The target was a transcription regulator from Bacillota, with the sequence: MKLDFSVAVHSILYLDAHRPNKVSSRELAQSLNLNPVMIRNILSVLHKQGYLIGTVGKNGGYQLEKELTAMNLGDLYDLTIPPTISYARFITGPSKTDERVGQSPIATNISETLTDLFTVADRQYREYYHQFTMADLKEDLHHHGYFLAKEAHLES

The starting design was a 90-residue minibinder: MEELRRNLAEGLADLQRLEREYSLYLPNDHEDLQDIRVQKLLVGGYLAQVNNFPDAVSDGLVAKMENFLEVKEQDGKYYEEDLAEAKRRH

All structures, and the effect of every substitution, were inferred from computational predictions and were not measured.

The first round made the substitution Ala56→Glu in a binder loop, where alanine only grazed the target's Ser86. The change was predicted to tighten the binder's hold relative to the starting design, and the variant became the working design. Glu56 formed a salt bridge with the target's Arg89, which probably outweighed the loss of packing between the binder's Glu31 and the target's Arg26.

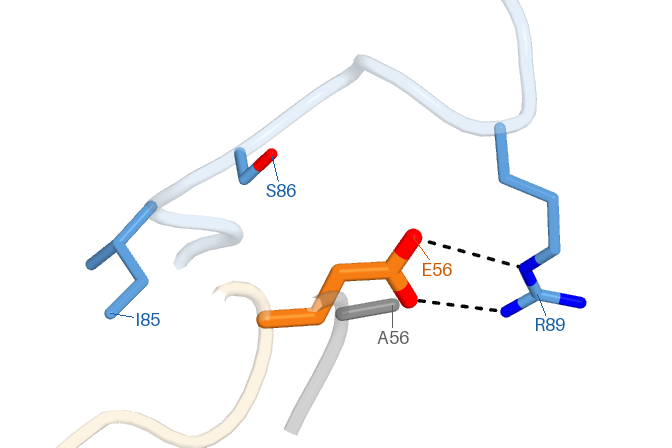
Ala56→Glu near target residues Ile85, Ser86 and Arg89, with the old side chain in gray, the new one in orange and the target's residues in blue. Each close-up shows one of several predicted models, with close polar atoms joined by dashes; the text follows the consensus of the predictions, so the two can differ.

Asn67→Phe altered the binder's third helix, where asparagine hydrogen-bonded to the target's Ser44 and Asn41 backbone and lay against Ser44 and Val45. The variant was predicted to bind far less favorably than the working design and was discarded. No reliable binding arrangement emerged. A phenyl ring cannot make those hydrogen bonds and may also have been too bulky for the site.

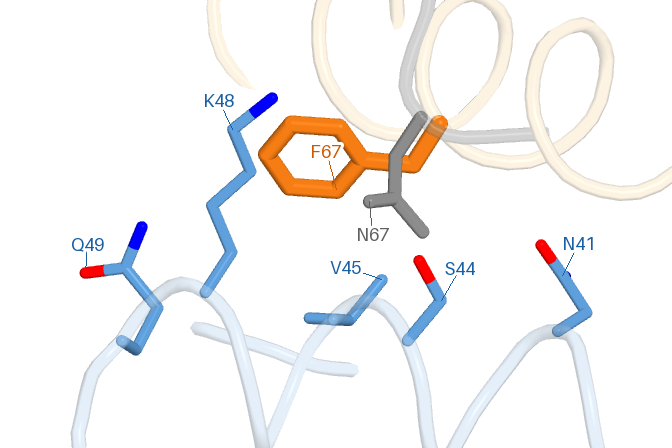
Asn67→Phe with target residues Asn41, Ser44, Val45 and Lys48.

Further along that helix, Tyr79→Gln replaced a ring that rested on the target's Lys58. The variant showed essentially unchanged predicted binding and was not adopted. Gln79 made no lasting contact, and the binder's Tyr78 lost its packing against the target's Asn59, suggesting that these contacts contributed little.

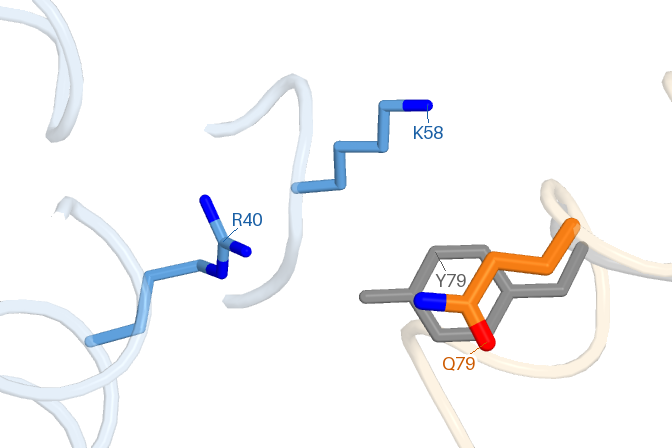
Tyr79→Gln with target residues Arg40 and Lys58.

Asn67→Gln lengthened by one methylene the binder amide that hydrogen-bonded to the target's Asn41 backbone and Ser44. This binder was predicted to be a far weaker hit than the working design, so Asn67 stayed. The complex could not be modelled with confidence. Since a similar amide fared as poorly as an aromatic ring, the site probably depended on the exact reach of asparagine.

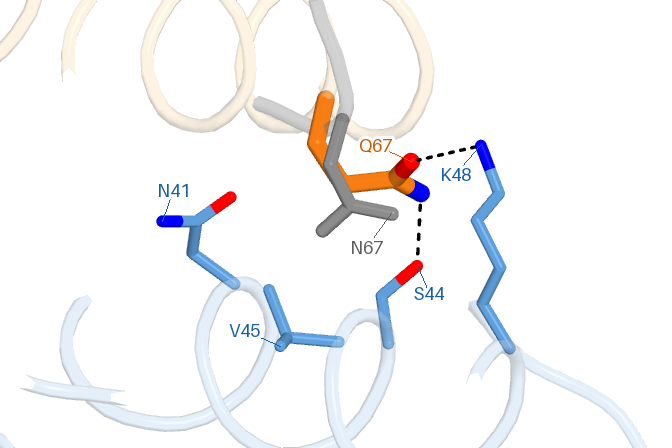
Asn67→Gln beside the target's Asn41, Ser44, Val45 and Lys48.

At the neighboring binder position, Phe68→Ser removed a ring that lay against the target's Val37 and Asn41. The substitution left the modelled hold tighter and was carried forward. Ser68 hydrogen-bonded to Asn41, and new packing appeared elsewhere: the binder's Lys64 met the target's Thr80, while its Val71 and Asp75 met the target's Arg40. A small hydroxyl side chain may have both suited the amide of Asn41 and let the helix settle closer.

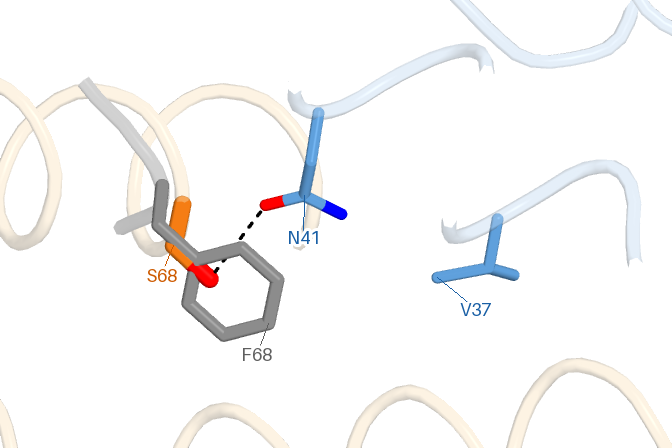
Phe68→Ser with target residues Val37 and Asn41.

Glu56→Arg reversed the charge of the binder loop residue that leaned on the target's Arg89 and formed a salt bridge with it. In simulations of the complex, the variant's predicted binding was far less favorable, and glutamate was retained. Arg56 only brushed the target's Ser86, Ala88 and Arg89, and the binder's Phe53 lost its packing on Arg89. Repulsion between the two arginines was a likely cause.

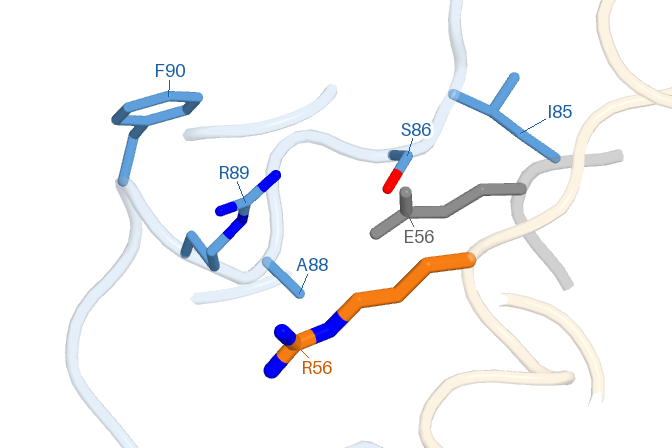
Glu56→Arg with target residues Ile85, Ser86, Ala88, Arg89 and Phe90.

In the binder's second helix, Asp32→Val removed a carboxylate paired with the target's Lys58. The variant showed about the same computed binding, and the working design stood. Val32 made only marginal contact with Lys58, so this salt bridge appeared dispensable, as ion pairs can be when water competes for both charges.

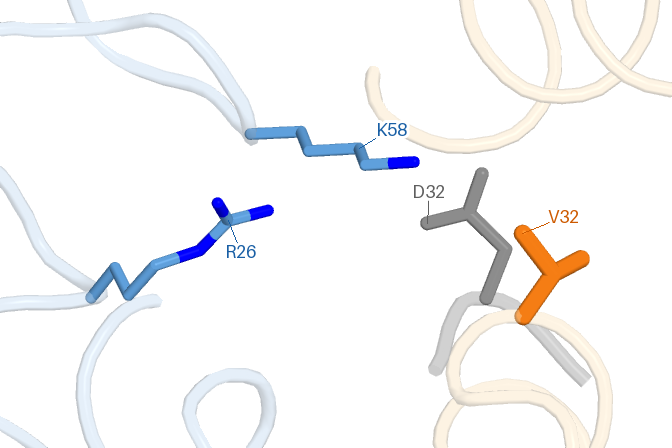
Asp32→Val with target residues Arg26 and Lys58.

Glu56→Phe put an aromatic ring in place of the binder's acidic partner for the target's Arg89. The resulting binder was a weaker predicted hit and was set aside. Phe56 packed against the target's Ser86, Ala88 and Arg89. Elsewhere, the binder's Asp35 gained a salt bridge to the target's Arg26, while its Lys64 lost packing on the target's Thr80. The added contacts apparently could not replace the charge pair with Arg89.

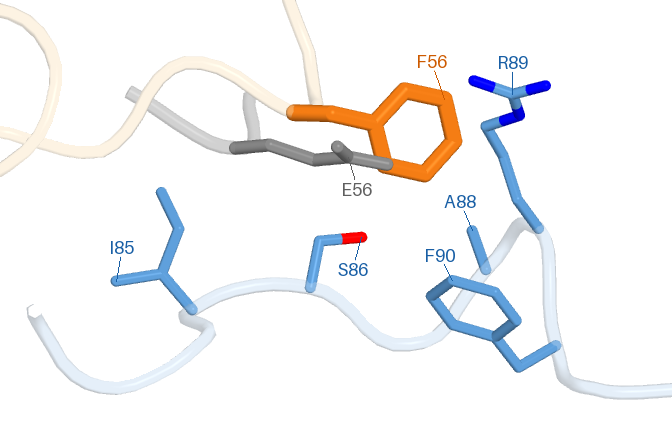
Glu56→Phe beside the target's Ile85, Ser86, Ala88, Arg89 and Phe90.

Asp35→Tyr changed a second-helix residue that engaged the target through a salt bridge to Arg40, a hydrogen bond to Asn35 and packing on Val37. It left the predicted hold far looser, and Asp35 was kept. The binder could no longer be placed reliably on the target. Loss of the charge, the bulk of the ring, or both could have been responsible.

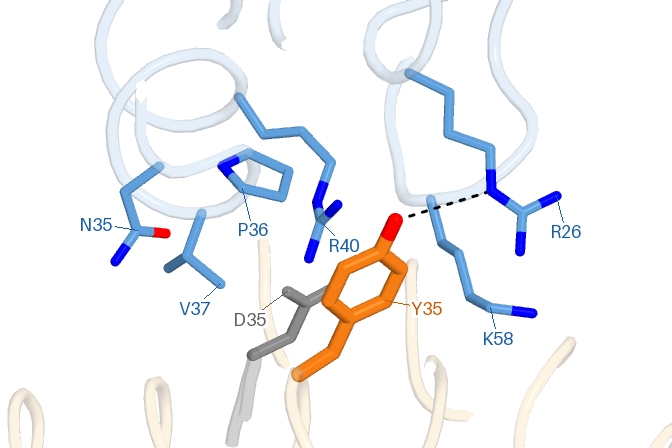
Asp35→Tyr with target residues Arg26, Asn35, Val37 and Arg40.

Phe53→Tyr added a hydroxyl to a ring in the binder's loop that lay against the target's Arg89. The variant was predicted to bind more favorably, and it became the working design. Tyr53 kept the same packing, while the binder's Gln39 gained a hydrogen bond to the target's Asn41. A phenol ring may suit the guanidinium group better, but the hydroxyl had no evident partner, and the local contacts did not explain the gain.

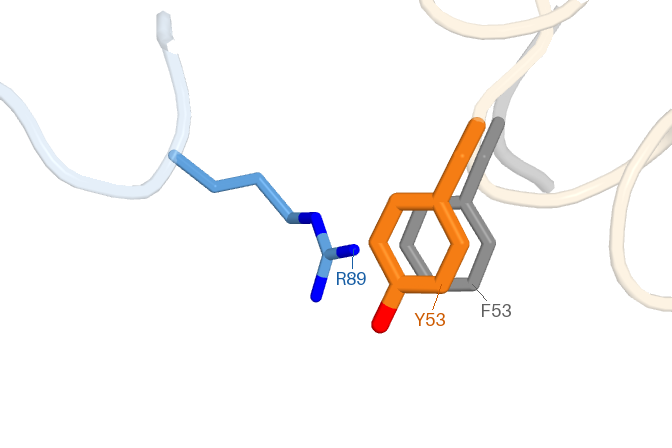
Phe53→Tyr with target residue Arg89.

Val38→Tyr enlarged a second-helix residue that sat against the target's Asn35 and Val37. The variant showed reduced predicted binding and was dropped. Tyr38 touched the same residues, and the binder's Val71 gained packing on the target's Asn41. The contacts offered no clear explanation, although the larger ring may have fitted less comfortably than valine.

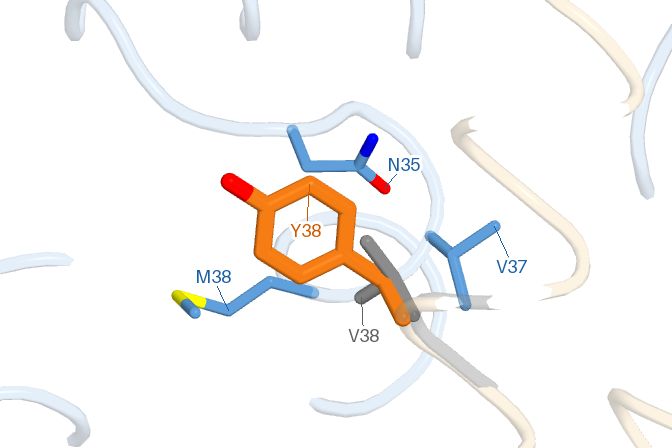
Val38→Tyr with target residues Asn35, Val37 and Met38.

Glu56→Ala restored the binder's starting residue in place of the glutamate paired with the target's Arg89, now with Tyr53 and Ser68 present. This binder was computed to be a weaker hit than the working design, which kept Glu56. Alanine scarcely reached the target's Ile85 and Ser86, suggesting that the salt bridge still mattered alongside the later substitutions.

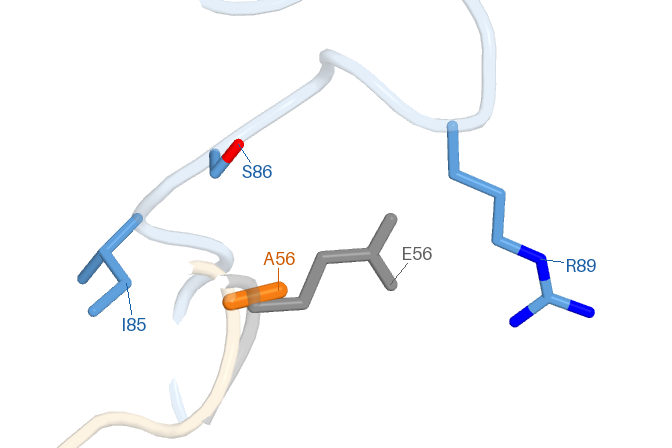
Glu56→Ala with target residues Ile85, Ser86 and Arg89.

Gln39→His replaced a second-helix amide that rested on the target's Val37 and hydrogen-bonded to its Asn41. The predicted hold stayed about as it was, and the substitution was not carried forward. His39 kept the packing without the hydrogen bond, which implied that the bond was worth little.

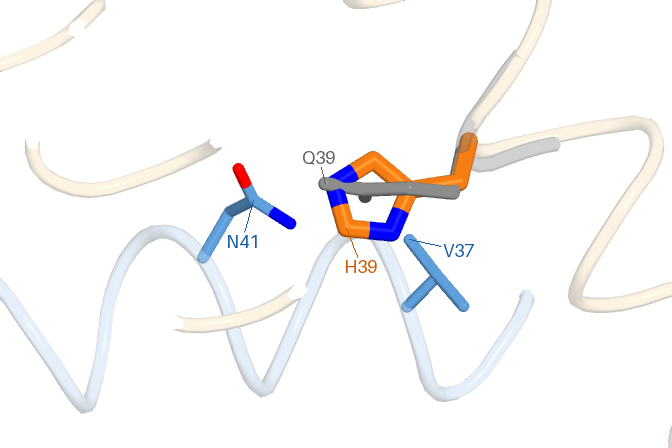
Gln39→His with target residues Val37 and Asn41.

Gln39→Tyr placed a larger ring at the same binder position, where glutamine contacted the target's Val37 and Asn41. The variant's computed binding was less favorable than that of the working design, so Gln39 remained. Tyr39 still lay on Val37, and the binder's Val38 gained contact with the target's Met38. Because histidine had given up the same hydrogen bond at no apparent cost, the size of tyrosine was the more plausible cause.

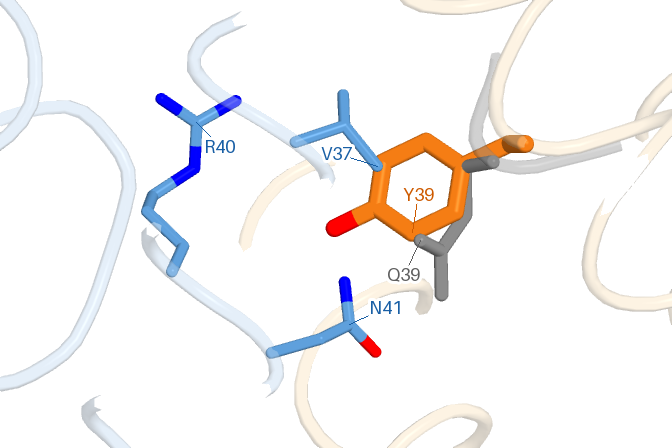
Gln39→Tyr beside the target's Val37, Arg40 and Asn41.

Glu56→Asn exchanged the binder carboxylate that bridged to the target's Arg89 for a shorter, neutral amide. The variant showed greatly reduced predicted binding and was rejected. Asn56 packed against the target's Ser86 and hydrogen-bonded to its backbone, but this polar contact was apparently no replacement for the salt bridge.

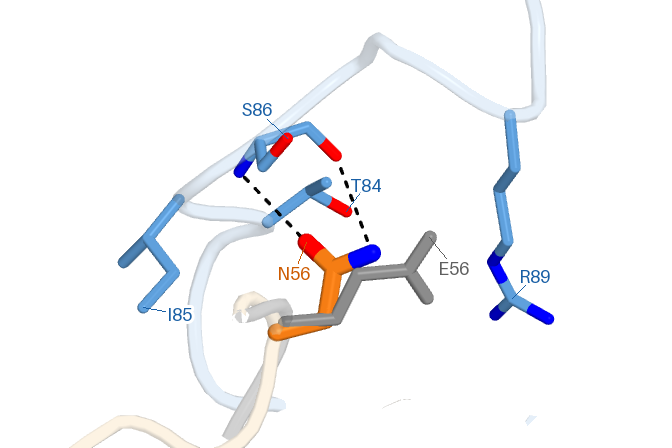
Glu56→Asn with target residues Thr84, Ile85, Ser86 and Arg89.

Glu56→His instead offered the target's Arg89 an imidazole ring in place of its glutamate partner. This binder was predicted to be a far weaker hit, leaving the working design unchanged. His56 hydrogen-bonded to the target's Ser86 and lay against both Ser86 and Arg89. Every replacement tried here lacked a negative charge, the likely common cause, though the contacts did not explain why histidine and asparagine cost more than alanine.

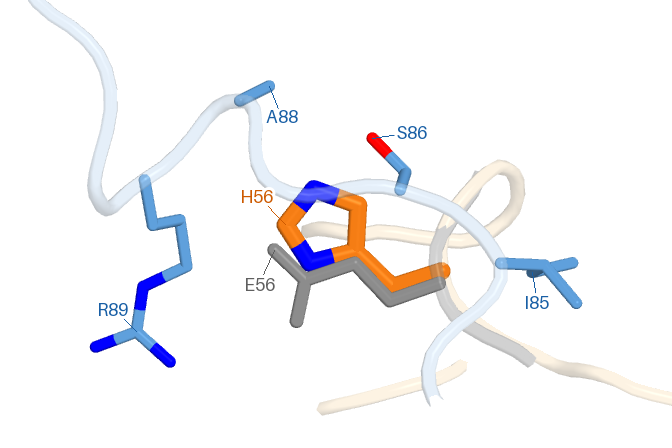
Glu56→His with target residues Ile85, Ser86, Ala88 and Arg89.

Lys64→Tyr altered a third-helix residue that formed a salt bridge with the target's Asp4, hydrogen-bonded to its Thr80 backbone and packed against Thr80 and Pro82. The substitution left the modelled hold far looser and was not kept. Tyr64 hydrogen-bonded to Asp4 and lay against the target's Asp4, Val45 and Thr80, while the binder's Ser68 lost its bond to the target's Asn41. A rigid, neutral ring probably could not serve both the carboxylate and the backbone as the flexible, charged lysine had.

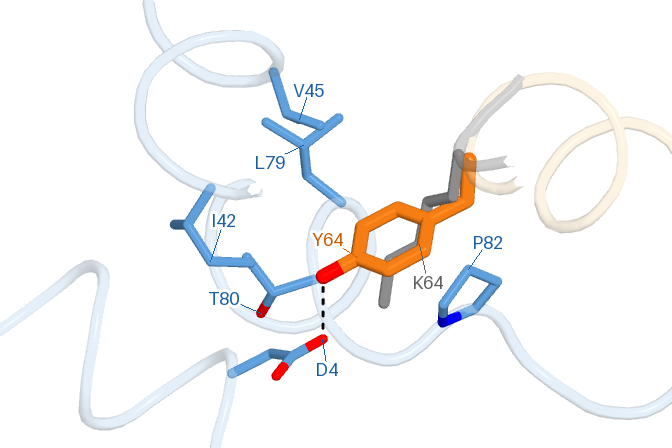
Lys64→Tyr with target residues Asp4, Val45, Thr80 and Pro82.

Asp75→Val removed a third-helix carboxylate that paired with the target's Arg40 and hydrogen-bonded to its Lys58 backbone. The variant was predicted to bind far less favorably, and Asp75 was retained. Val75 hardly contacted Arg40. The binder's Gln39 and Ser68 lost their hydrogen bonds to the target's Asn41, and its Val71 no longer packed on Arg40. A new salt bridge from the binder's Asp82 to the target's Lys58 did not compensate, suggesting that Asp75 helped seat the surrounding interface.

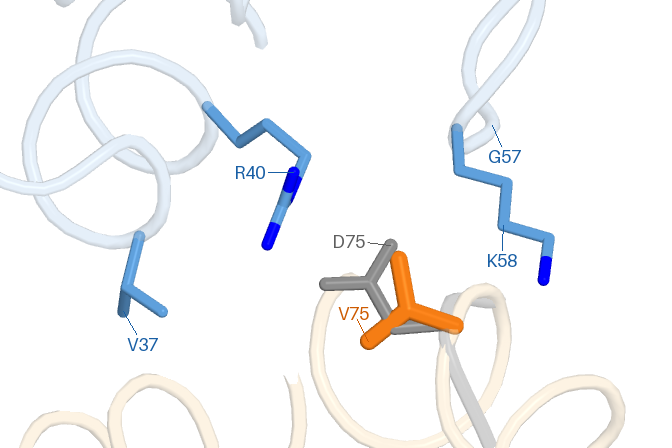
Asp75→Val with target residues Val37, Arg40, Gly57 and Lys58.

The best design overall carried Phe53→Tyr + Ala56→Glu + Phe68→Ser. Its interface was modelled with confidence, and it was predicted to bind far better than the starting design. Its sequence was: MEELRRNLAEGLADLQRLEREYSLYLPNDHEDLQDIRVQKLLVGGYLAQVNNYPDEVSDGLVAKMENSLEVKEQDGKYYEEDLAEAKRRH

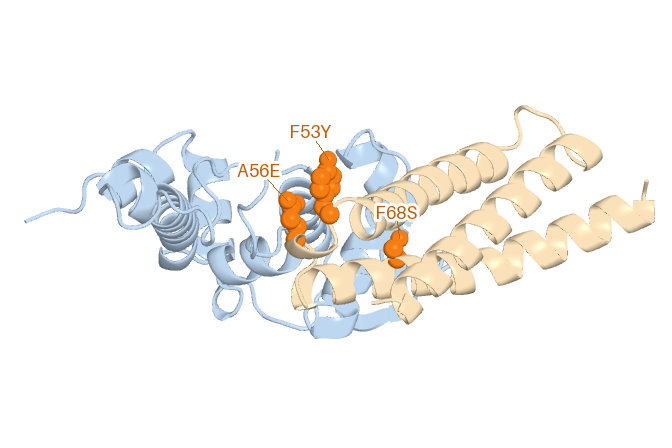
The whole final complex, with the target in pale blue, the binder in pale orange and the side chains that differ from the start as orange spheres.

Taken together, the predictions favored a binder that met this target with precisely placed charged and polar side chains. The interface appeared to rest on the binder's Asp35 and Asp75 around the target's Arg40, Glu56 opposite the target's Arg89, Lys64 between the target's Asp4 and Thr80 backbone, and Asn67 against the target's Asn41 and Ser44. Serine was preferred to phenylalanine at binder position 68, facing Asn41, and tyrosine to phenylalanine at position 53, beside Arg89. The binder's Asp32 and Tyr79, which contacted the target's Lys58, each tolerated the one replacement tried, and position 39 accepted histidine.

The predictions disfavored removing the charge at binder positions 35, 56, 64 or 75, reversing it at 56, lengthening Asn67 even by one carbon, and introducing the large aromatic rings tried at 35, 38, 39, 56, 64 and 67. At the key charged positions, additional packing or a neutral hydrogen bond did not make up for a lost salt bridge.